User: Which surface of the target does this 68-residue minibinder cover? The target is a plastocyanin/azurin family copper binding protein from Pseudomonadota.

Target: MRTSRYWILLSLLIAGSSLADTVTVEIKGYQFIPEEVTVKPGDTVQWVNREKRQYHSVWFEELGEPESDYFFPGESTSRQFTQVGSFPYRCGPHPEMTGVVNVEE

Starting binder: GPEDEDDDSPPMRALGEALEALLDGKPVVDPDDPTPPDDFLDYVAAMFRKYPERTARKVRRVLARRAG

Backbone model:
């Protein structure tokens, strides 16, 4: 009885100590690369601007969220995803630049 | 002083190179990236919005360097 309770607690601690990851989406040529990324709840997506002379933003417009600040060559922006689901986004100034973050267990 | 030094960070370098190209009558094009940039004035306006003082210093430095 006491031994089995310790195994249960240890199992929960190990599962609860799983490290969150940061997944990088690069931006070049007016494209989010990769256009579609899948992450787990708790992960962070970092968008890194690899353009030479163009600013961009990340905007989860369909979710009713505000557009991110512009980020310029060599800069980045990040968002943590805590809810399972599909999170389509676009660049604000460049509506044809689209991407999706899928969050899956 | 250190605040008078040329800001050569990636966003400020991009601004300065674009401004030089405009003043020379050249297209603002990255030869290693065939995607054309937006209008240069939109880029400058966005830089002023995000980095008003840094952008102003960079622009003044470029203009001063070209005046001699």
């Amino acid at each position: 009885m006491r031994t089995s309770r310790y195994w249960i607690l240890l199992s929960l601690l190990i599962a609860g100590s799983s490290l969150a990851d940061t997944v990088t989406v690069e931006i070049k040529g007016y494209q989010f690369i990769p256009e579609e990324v899948t992450v787990k709840p708790g992960d962070t997506v970092q968008w890194v601007n690899r353009e030479k002379r163009q600013y961009h933003s990340v905007w989860f417009e369909e979710l009713g969220e505000p557009e991110s600040d512009y980020f310029f060559p060599g800069e980045s922006t990040s968002r943590q995803f805590t809810q399972v689901g599909s999170f389509p986004y676009r660049c604000g100034p460049h509506p044809e630049m689209t991407g999706v973050v899928n969050v899956e267990e | 002083g250190p605040e008078d030094e040329d800001d050569d960070s990636p966003p400020m370098r991009a601004l300065g190179e674009a401004l030089e190209a405009l003043l020379d009558g050249k297209p603002v094009v990255d030869p290693d990236d065939p995607t054309p940039p937006d209008d240069f004035l939109d880029y400058v306006a966005a830089m002023f919005r995000k980095y008003p003082e840094r952008t102003a210093r960079k622009v003044r430095r470029v203009l001063a360097r070209r005046a001699g």

Reply: It covers mostly loops, including an aromatic patch of target Tyr55, Tyr70 and Phe72 bordered by Glu75, a basic stretch at Lys52 and Arg53, and Tyr30. The binder meets them with two helices and the loop between. All structures and outcomes here are predictions, with no measured affinities behind them.

User: Binder Pro10 grazes target Pro73 and Gly74, while binder Pro11 rests against target Phe72 and Glu75. Is binding enhanced by P10W/P11R?

Reply: No, predicted binding is diminished. The mutant cannot be placed reliably, so its contacts are unknown. Replacing both prolines with bulky residues may disturb the start of helix 1.

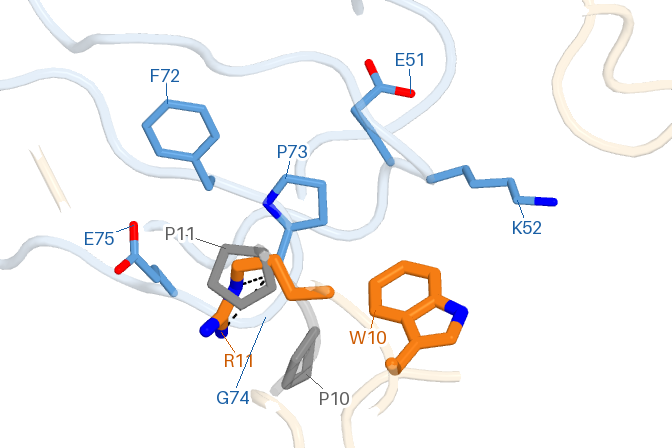
P10W/P11R near target Phe72, Pro73, Gly74 and Glu75, with old side chains gray, new ones orange and target residues blue. These views use one predicted model apiece and draw its polar contacts as dashes; the text goes by what most predictions agree on, which may be fewer bonds.

User: In binder helix 2, Asp39 has no steady contact and Arg49 only brushes target Tyr70. Does D39E/R49H hold the target more firmly than the parent sequence does?

Reply: Yes, more firmly in the prediction, so it becomes the parent sequence. Binder Glu39 hydrogen-bonds to target Tyr30, while binder His49 has no lasting partner. The binder's loop also gains contacts with target Lys52 and Arg53 and gives up others. Glutamate's extra reach may help, though the two changes are not separated.

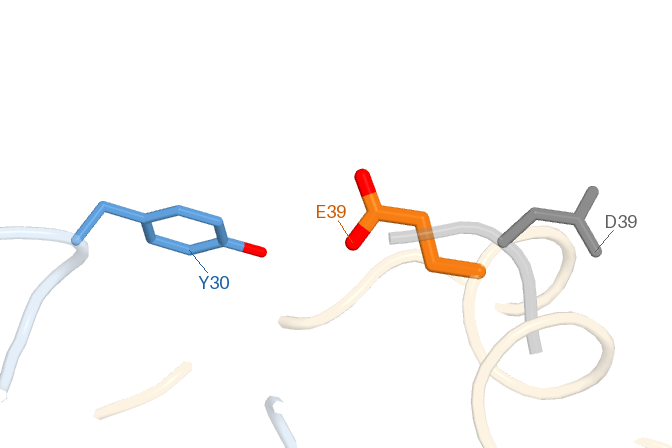
D39E beside target Tyr30.

User: Binder Val28 touches target Arg53, binder Asp33 hydrogen-bonds to the backbone of target Lys52 and Arg53, and binder Ala46 sits against target Tyr55 and Phe72. If we make V28A/D33G/A46S, do we lose affinity?

Reply: Yes, predicted affinity falls sharply, and no dependable binding arrangement emerges. Trimming two loop side chains may remove their grip, while serine brings a polar group to the aromatic patch.

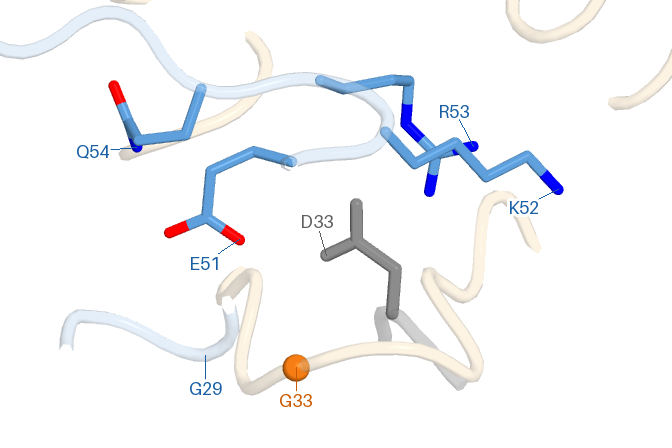
D33G near target Lys52, Arg53 and Gln54.

User: Binder Pro11 lies against target Phe72, and binder Asp33 holds the backbone of the basic stretch. Is P11F/D33S beneficial, detrimental or neutral?

Reply: Strongly detrimental, as modelled. Binder Phe11 touches target Phe72, Pro73 and Glu75, but binder Ser33 lies against target Tyr30, and target Arg53 loses its contacts with binder Glu17 and Val28. Added aromatic contact apparently cannot make up for releasing the basic stretch.

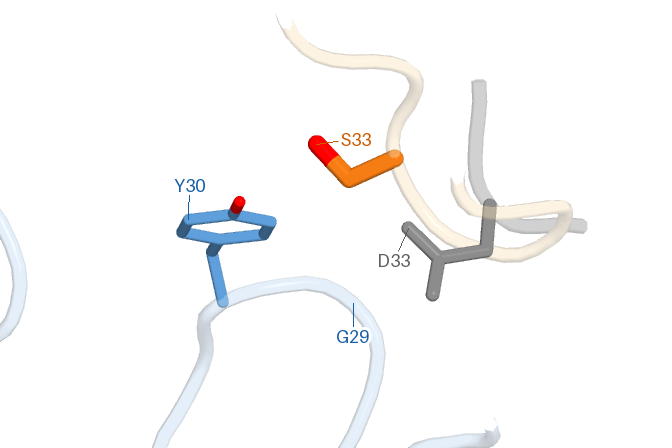
D33S near target Gly29 and Tyr30, with the old binder laid onto the new pose.

User: Starting from those same contacts, is binding enhanced by P11D/D33E?

Reply: No, it is predicted to be greatly diminished, with no trustworthy placement. Binder Asp11 may repel target Glu75, and binder Glu33, though still acidic, may be too long for the backbone hydrogen bonds.

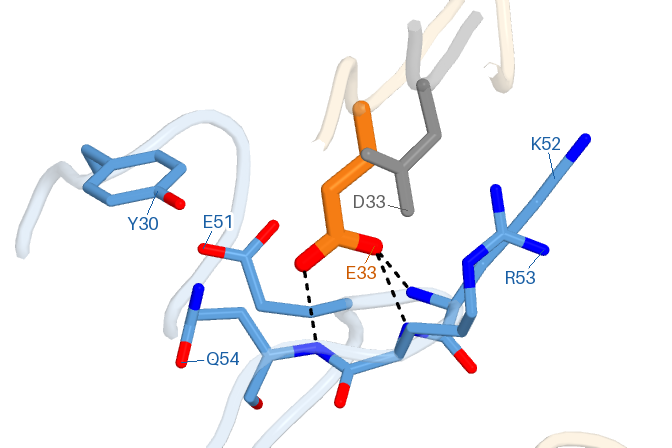
D33E near target Lys52, Arg53 and Gln54.

User: Binder Glu17 forms a salt bridge with target Arg53, while binder Asp33 and Ala46 meet the basic stretch and aromatic patch respectively. Does E17Y/D33N/A46Y bind more firmly?

Reply: No, far less firmly by prediction, and its position on the target is uncertain. Removing two negative charges probably weakens attraction to the basic stretch, and tyrosine may not fit where alanine sits.

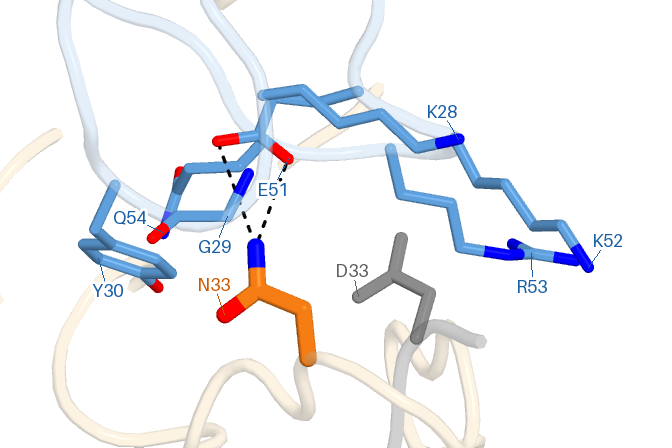
D33N near target Tyr30, Lys52, Arg53 and Gln54.

User: Binder Pro10 touches target Pro73, binder Glu17 pairs with target Arg53, and binder Asp30 pairs with target Lys52 and Arg53. Do we lose affinity with P10D/E17W/D30E?

Reply: Yes, computed affinity falls. Binder Asp10 touches target Pro73 and Gly74, binder Trp17 leans on target Arg53, and binder Glu30 pairs only with target Lys52. Binder Asp33 also loses hydrogen bonds to the target backbone. The thinner polar network is a plausible cause.

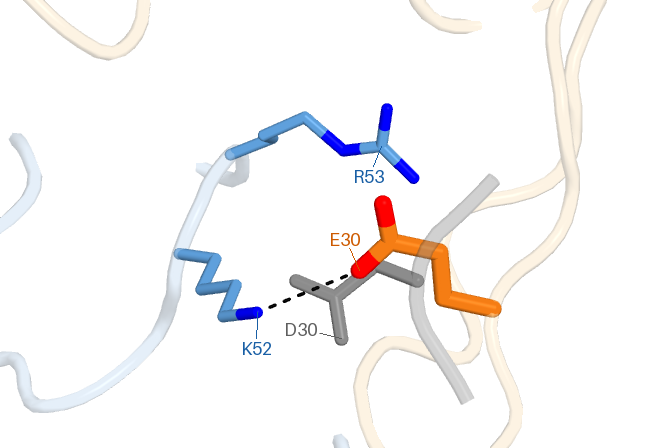
D30E beside target Lys52 and Arg53.

User: Binder Pro11 touches target Phe72, while binder Pro36 now has no consistent contact. How would you label P11A/P36T: beneficial, detrimental or neutral?

Reply: Neutral in the prediction, so the parent sequence stays. Binder Ala11 still touches target Phe72 and adds a backbone hydrogen bond to target Pro73, plausibly through the amide hydrogen that proline lacks. Binder Thr36 stays unengaged, and binder Glu17 loses its salt bridge, perhaps offsetting the gain.

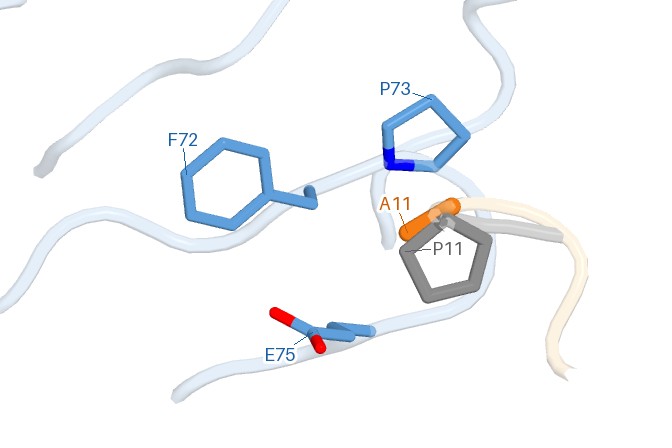
P11A beside target Phe72, Pro73 and Glu75.

User: Binder Pro11 and Tyr51 both touch target Phe72, and that tyrosine hydrogen-bonds to target Glu75. Does P11R/Y51E enhance binding?

Reply: No, modelled binding is greatly diminished. Binder Arg11 pairs with target Glu75 and hydrogen-bonds to the backbone of target Pro73, but binder Glu51 makes no stable contact. The new salt bridge seemingly cannot replace the tyrosine's ring and hydroxyl.

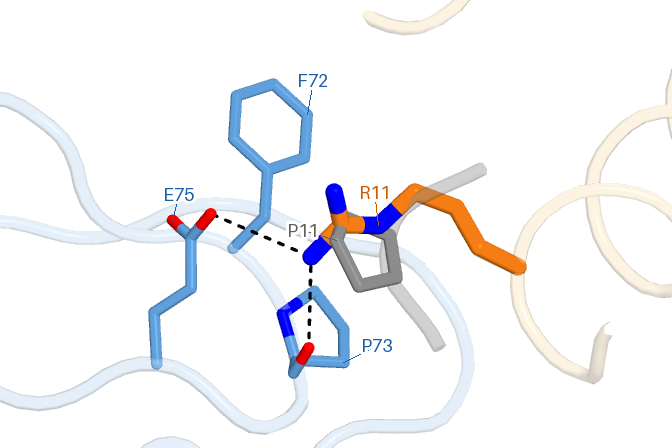
P11R beside target Phe72, Pro73 and Glu75.

User: Binder Asp30 bridges target Lys52 and Arg53, and binder Asp42 skims target Tyr55. Does D30N/D42E leave the target more firmly bound?

Reply: No, less firmly, as computed. Binder Asn30 has no steady partner, binder Glu17 loses its salt bridge, and binder Glu42 remains marginal. Losing the charge at binder position 30 is the likelier cause.

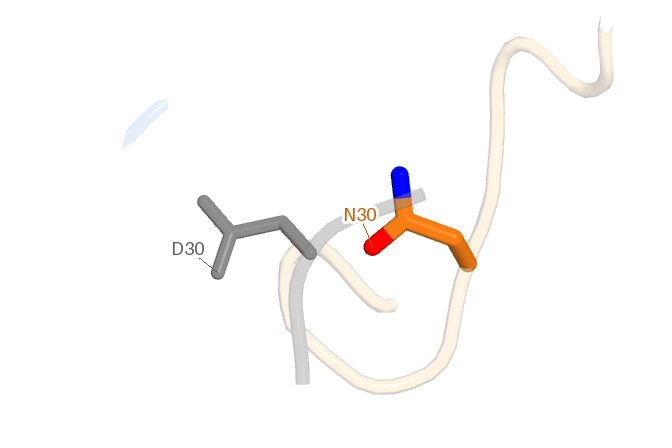
D30N, with the old binder laid onto the new pose and no target residue close enough to draw.

User: Binder Ala18 currently has no stable contact, and binder Val28 touches target Arg53. If we make A18L/V28I, do we lose affinity?

Reply: No, we gain predicted affinity, and this becomes the parent sequence. Binder Leu18 and Ile28 both lie against target Arg53, and binder Tyr43 gains contact with target Tyr55. Arginine has a hydrocarbon stem below its charged tip, which larger nonpolar neighbours may cover better.

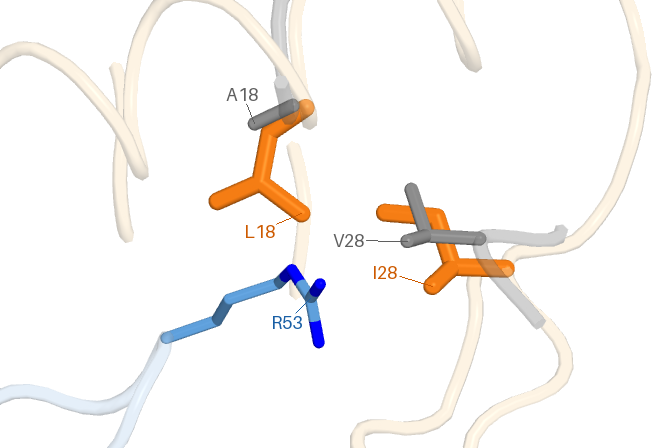
A18L/V28I around target Arg53.

User: Binder Asp33 now touches target Lys52 and forms a salt bridge with target Arg53, while binder Ala46 meets target Tyr55, Tyr70 and Phe72. Is D33P/A46L beneficial, detrimental or neutral?

Reply: Highly detrimental, by prediction. Binder Pro33 touches target Tyr30 instead, and binder Glu39 loses its hydrogen bond there. Binder Leu46 keeps alanine's partners. Lost polar bonds, crowding by leucine or both could be responsible.

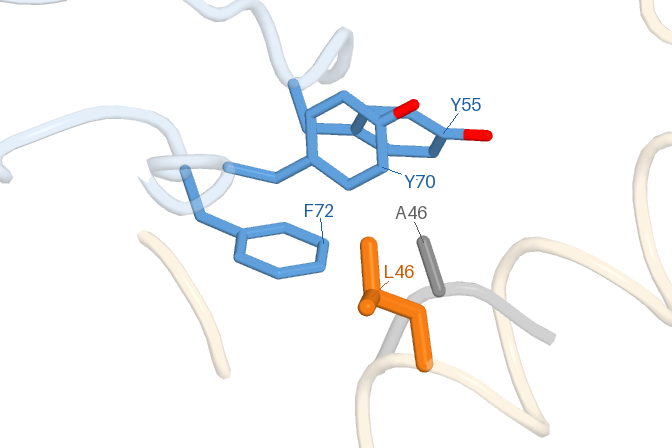
A46L beside target Tyr55, Tyr70 and Phe72.

User: Binder Met12 and Glu20 in helix 1, and Phe40 in helix 2, make no persistent target contact. Is binding enhanced by M12F/E20D/F40Y?

Reply: Yes, predicted binding is enhanced, making this the parent sequence. None of the new residues engages the target steadily, although binder Thr35 now nestles against target Gln54. The contacts do not really explain the gain, which might come from the binder's own fold.

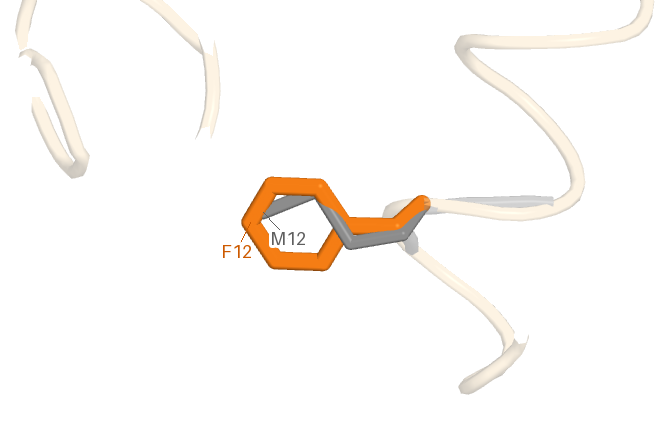
M12F, with no target residue close enough to draw.

User: Binder Ile28 rests on target Arg53, and binder Ala46 on the aromatic patch. Does I28Q/A46I hold the target more firmly?

Reply: No, much less firmly in the model. Binder Gln28 lets go of target Arg53. Binder Ile46 keeps its aromatic neighbours, but binder Tyr51 loses target Phe72 and binder Thr35 loses target Gln54. Lost nonpolar cover and a branched side chain wedged into the patch may both contribute.

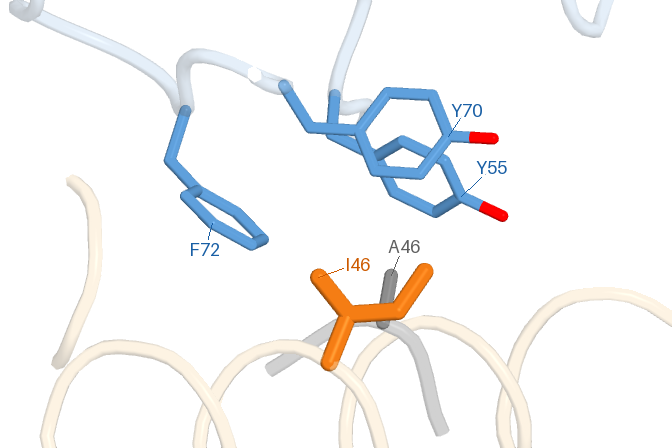
A46I beside target Tyr55, Tyr70 and Phe72.

User: Binder Asp32 just reaches target Lys52, and binder Met47 lies against target Phe72. Does D32W/M47I cost affinity?

Reply: No, predicted affinity is kept, and the parent sequence stays. Binder Trp32 finds no lasting contact, while binder Ile47 still meets target Phe72, suggesting that another similarly sized nonpolar residue can serve there.

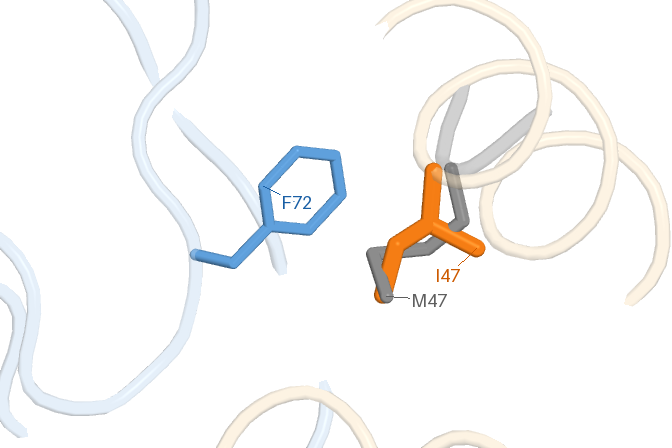
M47I beside target Phe72.

User: Binder Asp42 grazes target Tyr55, and binder Ala46 touches target Tyr55, Tyr70 and Phe72. Choose a label for D42E/A46S: beneficial, detrimental or neutral.

Reply: Severely detrimental in the prediction, with no reliable pose to inspect. Burying serine's hydroxyl against the rings may be costly. Both mutants containing A46S fare very poorly, though neither isolates it.

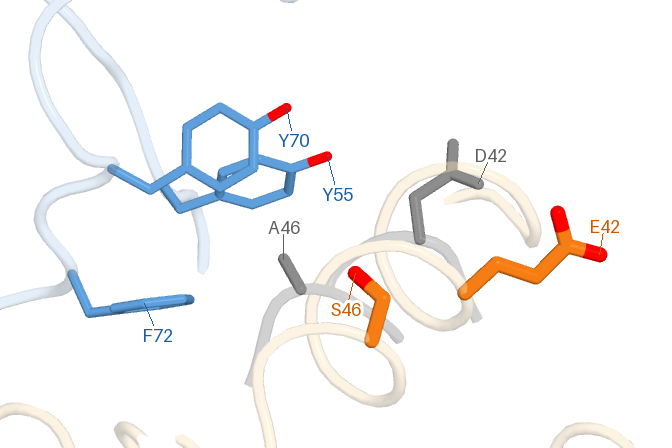
D42E/A46S near target Tyr55, Tyr70 and Phe72, with the mutant laid onto the parent's pose.

User: Which design is best overall?

Reply: The one carrying M12F/A18L/E20D/V28I/D39E/F40Y/R49H. It is predicted to bind far better than the start, with a confidently modelled interface.

Final binder: GPEDEDDDSPPFRALGELLDALLDGKPIVDPDDPTPPDEYLDYVAAMFHKYPERTARKVRRVLARRAG

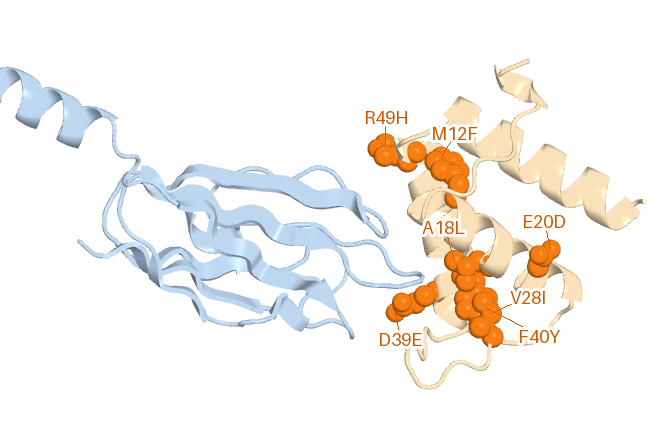
The whole final complex, with the target pale blue, the binder pale orange and side chains that differ from the start as orange spheres.

User: What does this target want from a binder?

Reply: Around target Lys52 and Arg53, the predictions favor acids combined with nonpolar cover. Binder Glu17, Asp30 and Asp33 supply salt bridges, while binder Ala14, Leu18 and Ile28 line the arginine. Nearby, binder Thr35 and Glu39 hydrogen-bond to target Gln54 and Tyr30 respectively.

On the aromatic patch, they favor a small alanine at binder position 46, flanked by binder Tyr43, Tyr51 and a nonpolar residue at 47, with proline or alanine at 11. Binder Lys50 and Tyr51 give target Glu75 a salt bridge and a hydrogen bond.

The predictions argue against neutralizing or lengthening binder Asp30 and Asp33, making position 46 larger or polar, making position 28 smaller or polar, and trading Tyr51 for an acid. Every mutant combines changes, so these preferences for single positions remain inferences.